The surface this binder covers is a mixed one. It belongs to RuvC, a crossover junction endodeoxyribonuclease from Actinomycetota, an enzyme that cuts the four-way DNA junctions formed during recombination. Greasy side chains on its strands lie close to a scatter of lysines, and nearby loops add prolines and acidic residues. The binder is a small protein with a loop at its start and two helices after it. Every structure and every verdict on binding here comes from computation, not from laboratory measurement.

The target reads: MTRILGVDPGLTRCGVGVIDLGRSRKTTLVFVDVIQSPKTAELDARIGSIGDNLEKVIAKFKPDVIAIERVFSQQNLSSVMGTAQVAGVAIFLAHKYKIPMAMHTPTEVKAAVTGSGRAGKAQVGAMVAKLLGLDEVPKPADAADALAIAICQGYRGSNSSTSYTKAQQKWHSAVKSARGKSNR

The starting design, our first working design, reads: QPGLFDVDELPDDLEGFRRQWRARREARAAETGEPIDPDEDDETARSFYRAMRSALRRRRAEQ

Predicted starting complex, target first:
Amino acid sequence: MTRILGVDPGLTRCGVGVIDLGRSRKTTLVFVDVIQSPKTAELDARIGSIGDNLEKVIAKFKPDVIAIERVFSQQNLSSVMGTAQVAGVAIFLAHKYKIPMAMHTPTEVKAAVTGSGRAGKAQVGAMVAKLLGLDEVPKPADAADALAIAICQGYRGSNSSTSYTKAQQKWHSAVKSARGKSNR
Amino acid sequence: QPGLFDVDELPDDLEGFRRQWRARREARAAETGEPIDPDEDDETARSFYRAMRSALRRRRAEQ
């Protein structure tokens, strides 16, 4: 079982989703939140509050991997900058707590969850609810988006034959040192 | 911190969840001066509670 924290970065709304990935790529919901901060607050207060709250989530749920949506070029420069700043906070926390991280584009997330990189928000939300066995789509959309990012990581991480093979070898190498003969 | 619920720690009803959710939201709002819209906040709390309640029900059905 692998626990994944998904982060939908943003200064005004930062989506947070925690899932467990089990056998046969079964995904189950653990936690969902949206961290908000007002545009009128000072930047250091906004960033500090988001960082503190992300750190509390990491400390509580102890994810095995942190998945972050990659900042994609948009026409609204202030929104892009805020998104990048929060993504940087999440990256810093992954490093601080020595948690592997991955970044996924919006197109990758949509493709992994719905089968279409051009899916709309409603399609993504509906599929998130279906994959997690929920009665309704989580609101606000930032929450569903964070869960989609986590699901994307679960599917792409579990499909990586190299990573999956090394993870299996690493677990088996606790019993046999021959498989851990890398130069370390 | 209070209000960080794992699905396994979910309060028995929406009102218990909403109370702790709101306390956490108010603490965060105090850090940044964020105004809280109580109707929007209540709808968000209900949505998250329903999602986590559904997930708990699914886990129980698999045992």

In the model, the binder's opening loop lies near F31, K56 and K60 of the target. Its first helix faces D33, and its second runs past K26, V32 and the loop from G133 to P140.

We would like to know, if possible, whether the E40S variant should be predicted a downgrade from the working design. Binder E40, on the second helix, forms a salt bridge with target R13. No, essentially a lateral move: predicted binding is about the same, and the working design stays as it is. S40 makes no lasting contact with the target, and binder L4 also loses its touch on K60. Serine has no charge to offer R13, so that salt bridge probably counts for little in the prediction.

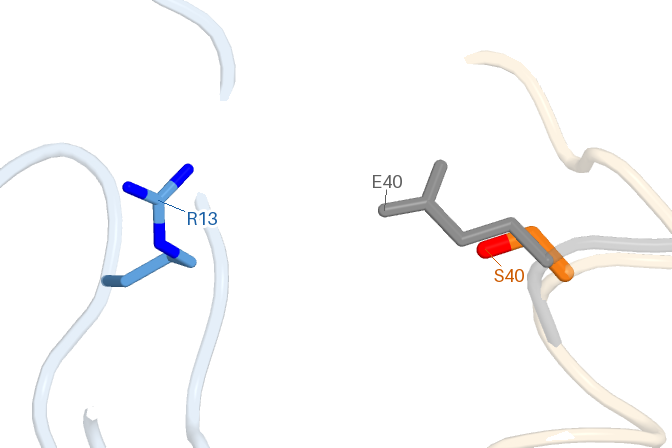
Close-up of E40S, with the old side chain in gray, the new one in orange and the target's R13 in blue. Throughout, dashed lines are the polar contacts of just the one model drawn; the description keeps to bonds found in a majority of the models.

Would you kindly say whether the L4V/T32S/I36P variant is predicted to improve on the working design? In the binder's first loop, L4 rests against target F31, K56 and K60. T32, on the first helix, sits against P38, while I36, in the loop between the helices, has no lasting contact. No, a large step backward in the prediction, and none of the three is kept. The model gives no trustworthy placement for this variant, so contacts can't explain the drop or say which mutation is to blame.

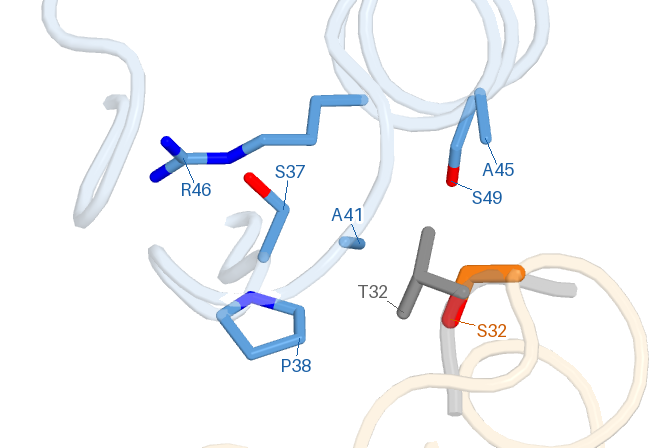
Close-up of T32S, laid onto the earlier design's pose, near target residues P38, A41 and A45.

Is A51W predicted to be deleterious to binding of the target? Binder A51, on the second helix, only grazes target L29, L134 and P138. Yes, strongly so, and alanine stays. W51 does gain contacts, with L29, V32, L134 and P138, plus a hydrogen bond to the backbone of K139. But the whole pose shifts: Q1 and L4 both let go of K56, and L4 also leaves F31, although F5 picks up F31 and V32. Tryptophan is much larger than alanine, and probably too large to fit here without disturbing the rest.

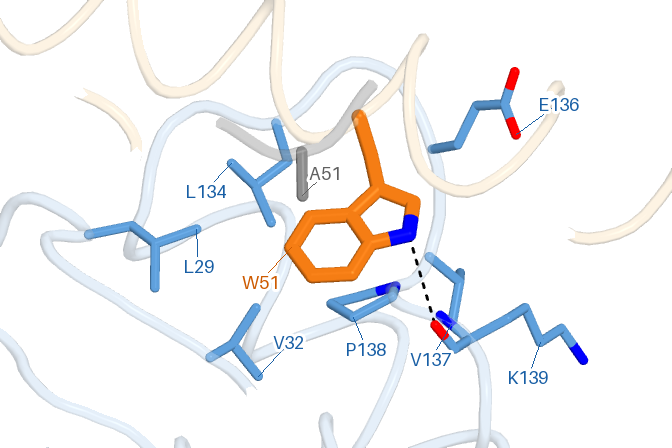
Close-up of A51W beside target residues L29, V32, L134, P138 and K139.

Hey, L4Q/E34A/R58I: good idea or bad idea for predicted binding? L4 touches target F31, K56 and K60, and E34, in the loop between the helices, lies against Q36 and P38. R58, on the second helix, hydrogen-bonds to the backbone of T27, L131 and L132 and rests on G133, though K26, another positive charge, is close by. Bad idea: the prediction is far worse, and the working design is unchanged. No reliable pose comes with it. Glutamine is polar where leucine is greasy, and isoleucine can't replace arginine's hydrogen bonds, but the three changes can't be separated.

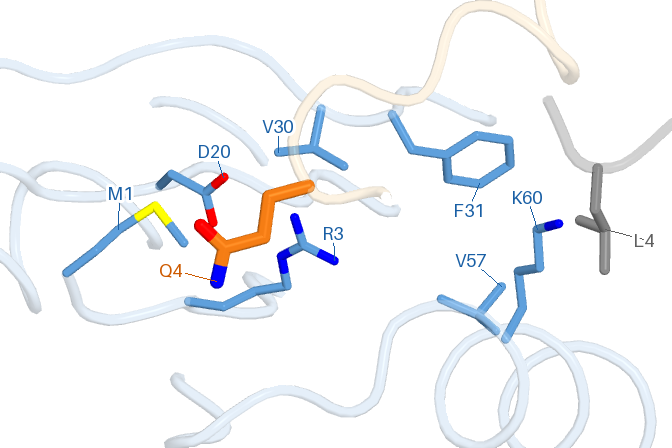
Close-up of L4Q, laid onto the earlier design's pose, near target residues F31, V57 and K60.

Should the R58K variant, if we may ask, be predicted a downgrade from the working design? It changes the same R58, with its backbone hydrogen bonds and its place on G133. No, roughly a tie, and arginine stays. K58 keeps only the contact with G133. Lysine preserves the positive charge, which may be part of why the loss of those hydrogen bonds costs so little in the prediction.

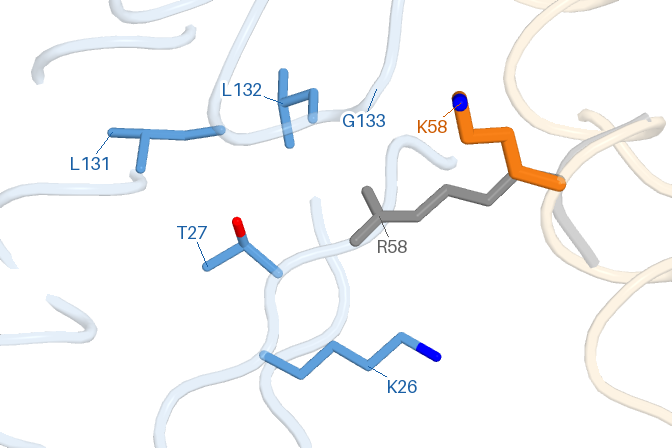
Close-up of R58K near target residues K26, T27, L131, L132 and G133.

With respect to the target, is the Q1F/S47G/R59N variant predicted to be an improvement on the working design? Q1, in the first loop, sits against K56. On the second helix, S47 touches K139 and hydrogen-bonds to its backbone, while R59 forms a salt bridge with D20 and a hydrogen bond to the backbone of L29. No, it falls far behind, and nothing is carried forward. The new contacts can't be read with any confidence. Asparagine lacks the charge to pair with D20, which may contribute, but the other two changes could matter as much.

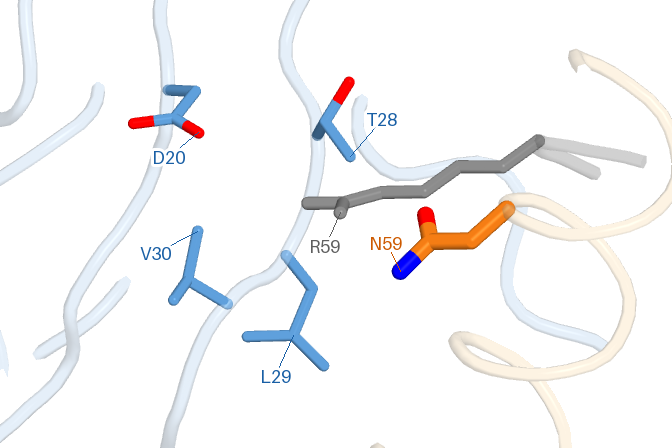
Close-up of R59N near target residues D20, T28, L29 and V30.

Is E9D predicted to harm binding of the target? Binder E9, in the first loop, forms a salt bridge with target K60. No, it is neutral, and the working design keeps its glutamate. D9 still pairs with K60, though L4 loses its own contact with that lysine. Aspartate is shorter but carries the same negative charge, which is likely what this spot needs.

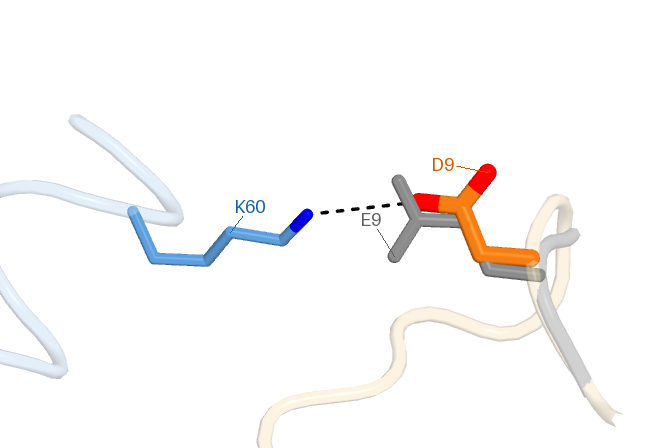
Close-up of E9D with the target's K60.

Hey, E31T/G33M/A55L: would the model call it a good idea or a bad one? E31, on the first helix, hydrogen-bonds to target S49. G33, in the loop after it, only brushes P38, and A55, on the second helix, lies against L29. A bad one: predicted binding drops a long way, and all three mutations are left behind. The model settles on no dependable pose, so the blame can't be assigned. Two of the changes do put a bigger side chain where a small one sat.

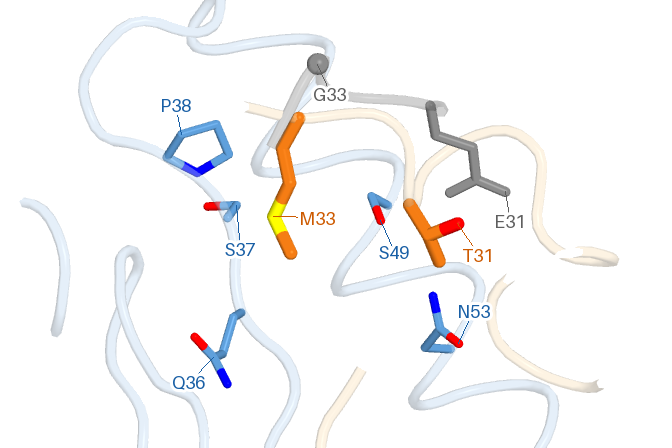
Close-up of E31T and G33M, laid onto the earlier design's pose, near target residues P38, S49 and N53.

We would like to know whether the G33Y variant, with one mutation at that same loop glycine beside P38, should be predicted a downgrade. Yes, and a large one, so G33 stays. Y33 makes no lasting contact with the target, and the only gain is F48 touching K139. These contacts don't explain so large a drop. Tyrosine's bulk may simply suit this loop badly.

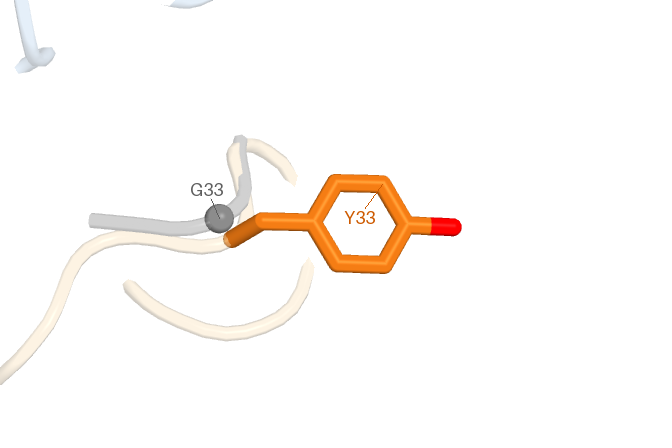
Close-up of G33Y, where no target residue is close enough to be drawn.

Would you kindly say whether W21D/R57K/R58I is predicted to do better than the working design? W21, on the first helix, lies against target D33. On the second, R57 forms a salt bridge with D135, and R58 has its hydrogen bonds near G133. No, it is far worse, and the working design stands. No trustworthy pose is available. W21D sets a negative charge near the negative D33, a likely source of repulsion, though its share of the loss can't be isolated.

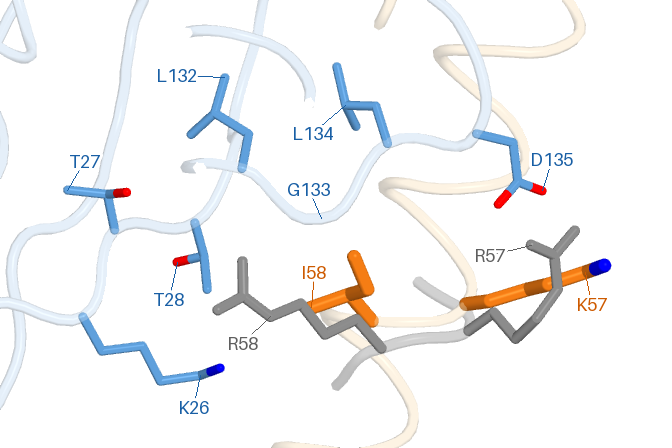
Close-up of R57K and R58I near target residues K26, T27, G133 and D135.

Is E31M/F48L/R58W predicted to be deleterious? E31 hydrogen-bonds to S49, F48, on the second helix, rests against V32, D33, P140 and A143, and R58 is the arginine already met. Yes, severely, and none of it is kept. W58 is well occupied, touching K26, T28, L132 and G133 and hydrogen-bonding around them. M31 swaps S49 for P38, and L48 merely grazes V32 and K139. The pose shifts, and L4 loses F31, K56 and K60 while F5 gains V32 and D33. Leucine is smaller than phenylalanine and not aromatic, so F48L may weaken that patch, but the trial doesn't single it out.

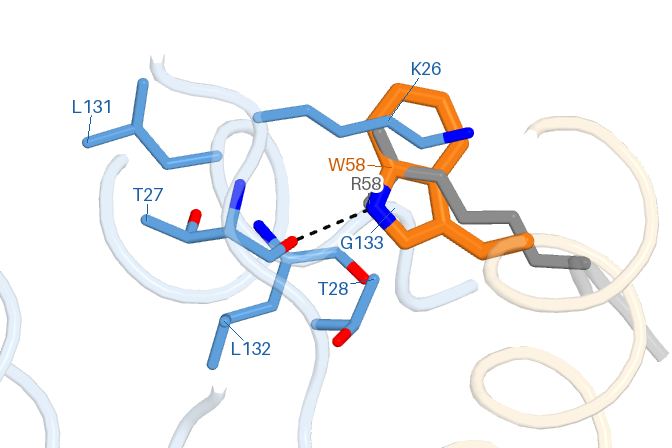
Close-up of R58W near target residues K26, T28, L132 and G133.

Hey, F5I: good idea or bad idea for predicted binding? Binder F5, in the first loop, only skims target V30, F31 and F61. Good idea: predicted binding improves, and F5I joins the working design. I5 itself barely meets F31. Its neighbors gain instead: L4 reaches V57 and makes a backbone hydrogen bond to K60, and D6 touches V30, while R59 loses its salt bridge with D20. The smaller isoleucine may leave those neighbors more room.

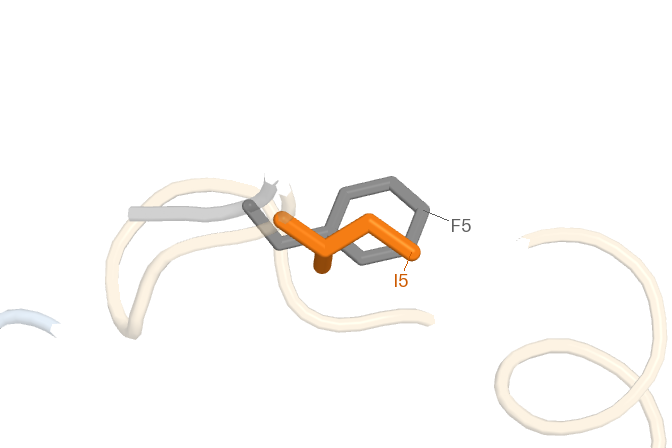
Close-up of F5I, where no target residue is close enough to be drawn.

Should L4F/T32S/M52F be predicted a downgrade from this new working design? L4 now touches F31, K56, V57 and K60, T32 sits against P38, and M52, on the second helix, lies against L29. Yes, a steep one, and the working design keeps all three of its residues. The pose isn't reliable enough to interpret, and the three changes can't be told apart here.

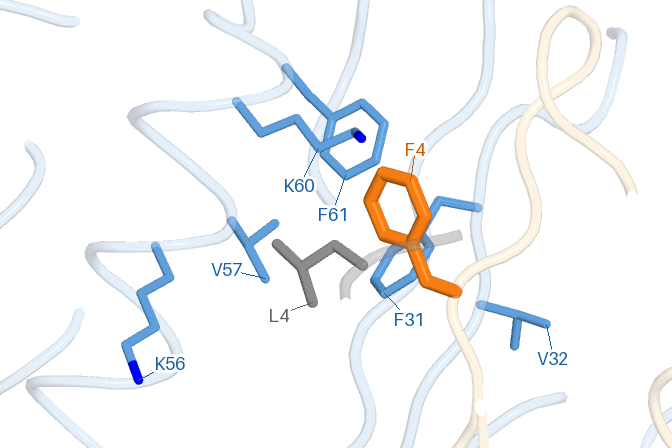
Close-up of L4F, laid onto the earlier design's pose, near target residues F31, K56, V57 and K60.

With respect to the target, is D6F/R50Q/E62Y predicted to be an improvement? D6, in the first loop, touches V30 and F61. On the second helix, R50 forms a salt bridge with E136, and E62 forms one with K26. No, a large step backward, and nothing carries over. The new contacts are too uncertain to describe. Each mutation removes a charge, two of them from salt bridges, which may be why the combination does so poorly.

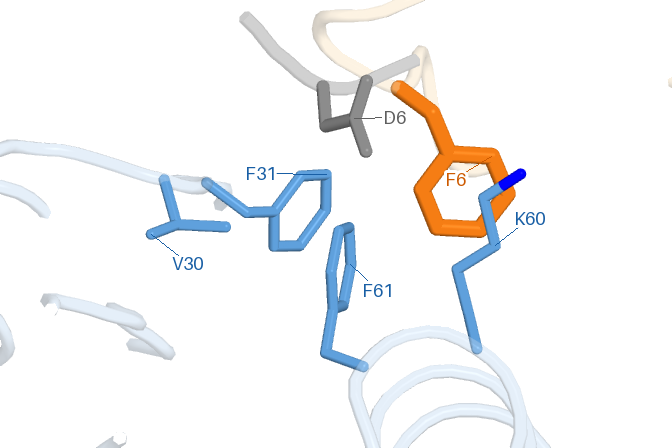
Close-up of D6F near target residues V30, F31, K60 and F61.

Is L4F/W21Y/R24K predicted to be deleterious to binding? L4 has its contacts with F31, K56, V57 and K60, W21 now just grazes D33, and R24, also on the first helix, forms a salt bridge with D33. No, it is advantageous: the variant ranks better, and all three mutations are carried forward together. F4 settles against K56 and V57 but gives up F31 and K60. Y21 still grazes D33, and K24 keeps the salt bridge, as its positive charge would suggest. D6 and V7 each lose a contact, and E31 ends up near D52, a like charge. The contacts don't clearly explain the gain, and the credit is shared.

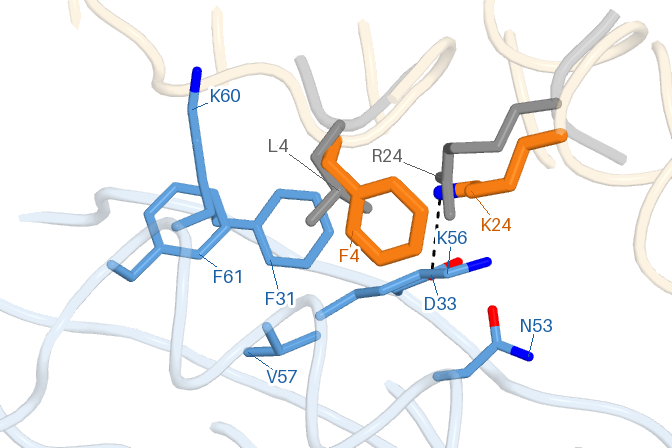
Close-up of L4F and R24K near target residues D33, K56, V57 and K60.

Hey, M52F alone: good idea or bad idea, by the model's reckoning? M52 lightly touches L29, V30 and F31. Bad idea: predicted binding falls far below the working design, and methionine stays. F52 does meet L29 and V32, but the pose shifts. F4 loses K56 and V57, and K24 loses D33, while E31 gains a salt bridge with K56. The larger aromatic ring probably crowds this spot.

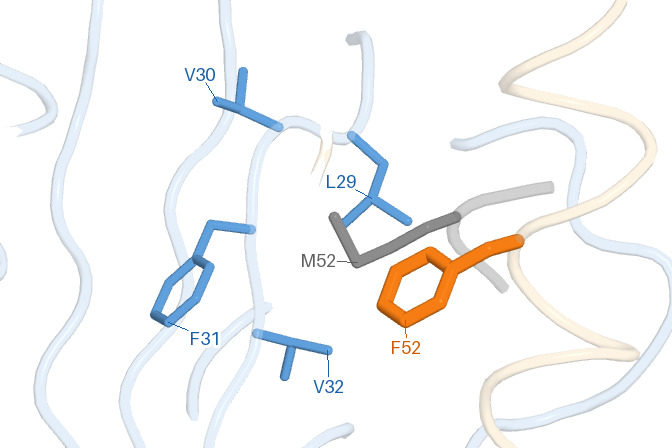
Close-up of M52F near target residues L29, V30, F31 and V32.

The overall best is therefore the design carrying F5I/L4F/W21Y/R24K, predicted to bind better than the start: QPGFIDVDELPDDLEGFRRQYRAKREARAAETGEPIDPDEDDETARSFYRAMRSALRRRRAEQ

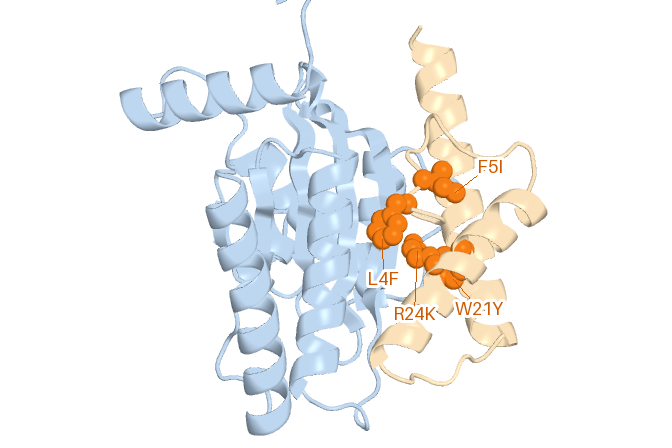
The whole final complex, with the target pale blue, the binder pale orange and the side chains that differ from the start shown as orange spheres.

What does this target want from a binder? The predictions favor a greasy side chain at position 4, against K56 and V57. Phenylalanine works there in one combination and fails in another, but that one also held M52F, which does badly alone. They favor isoleucine over phenylalanine at 5, a negative charge at 9 for K60, and positive charges at 24 and 28 for D33. On the second helix, F48 covers V32 and P140, while R50, R57 and E62 pair with E136, D135 and K26. Those four are best kept, though they were changed only in combinations. Position 58 accepts lysine in place of arginine, and E40 looks dispensable.

The clearest warning concerns bulk. A51W, G33Y and M52F each do far worse alone, and two of them gain contacts while the rest of the interface slips. By these predictions, a new contact is worth having only if the pose holds.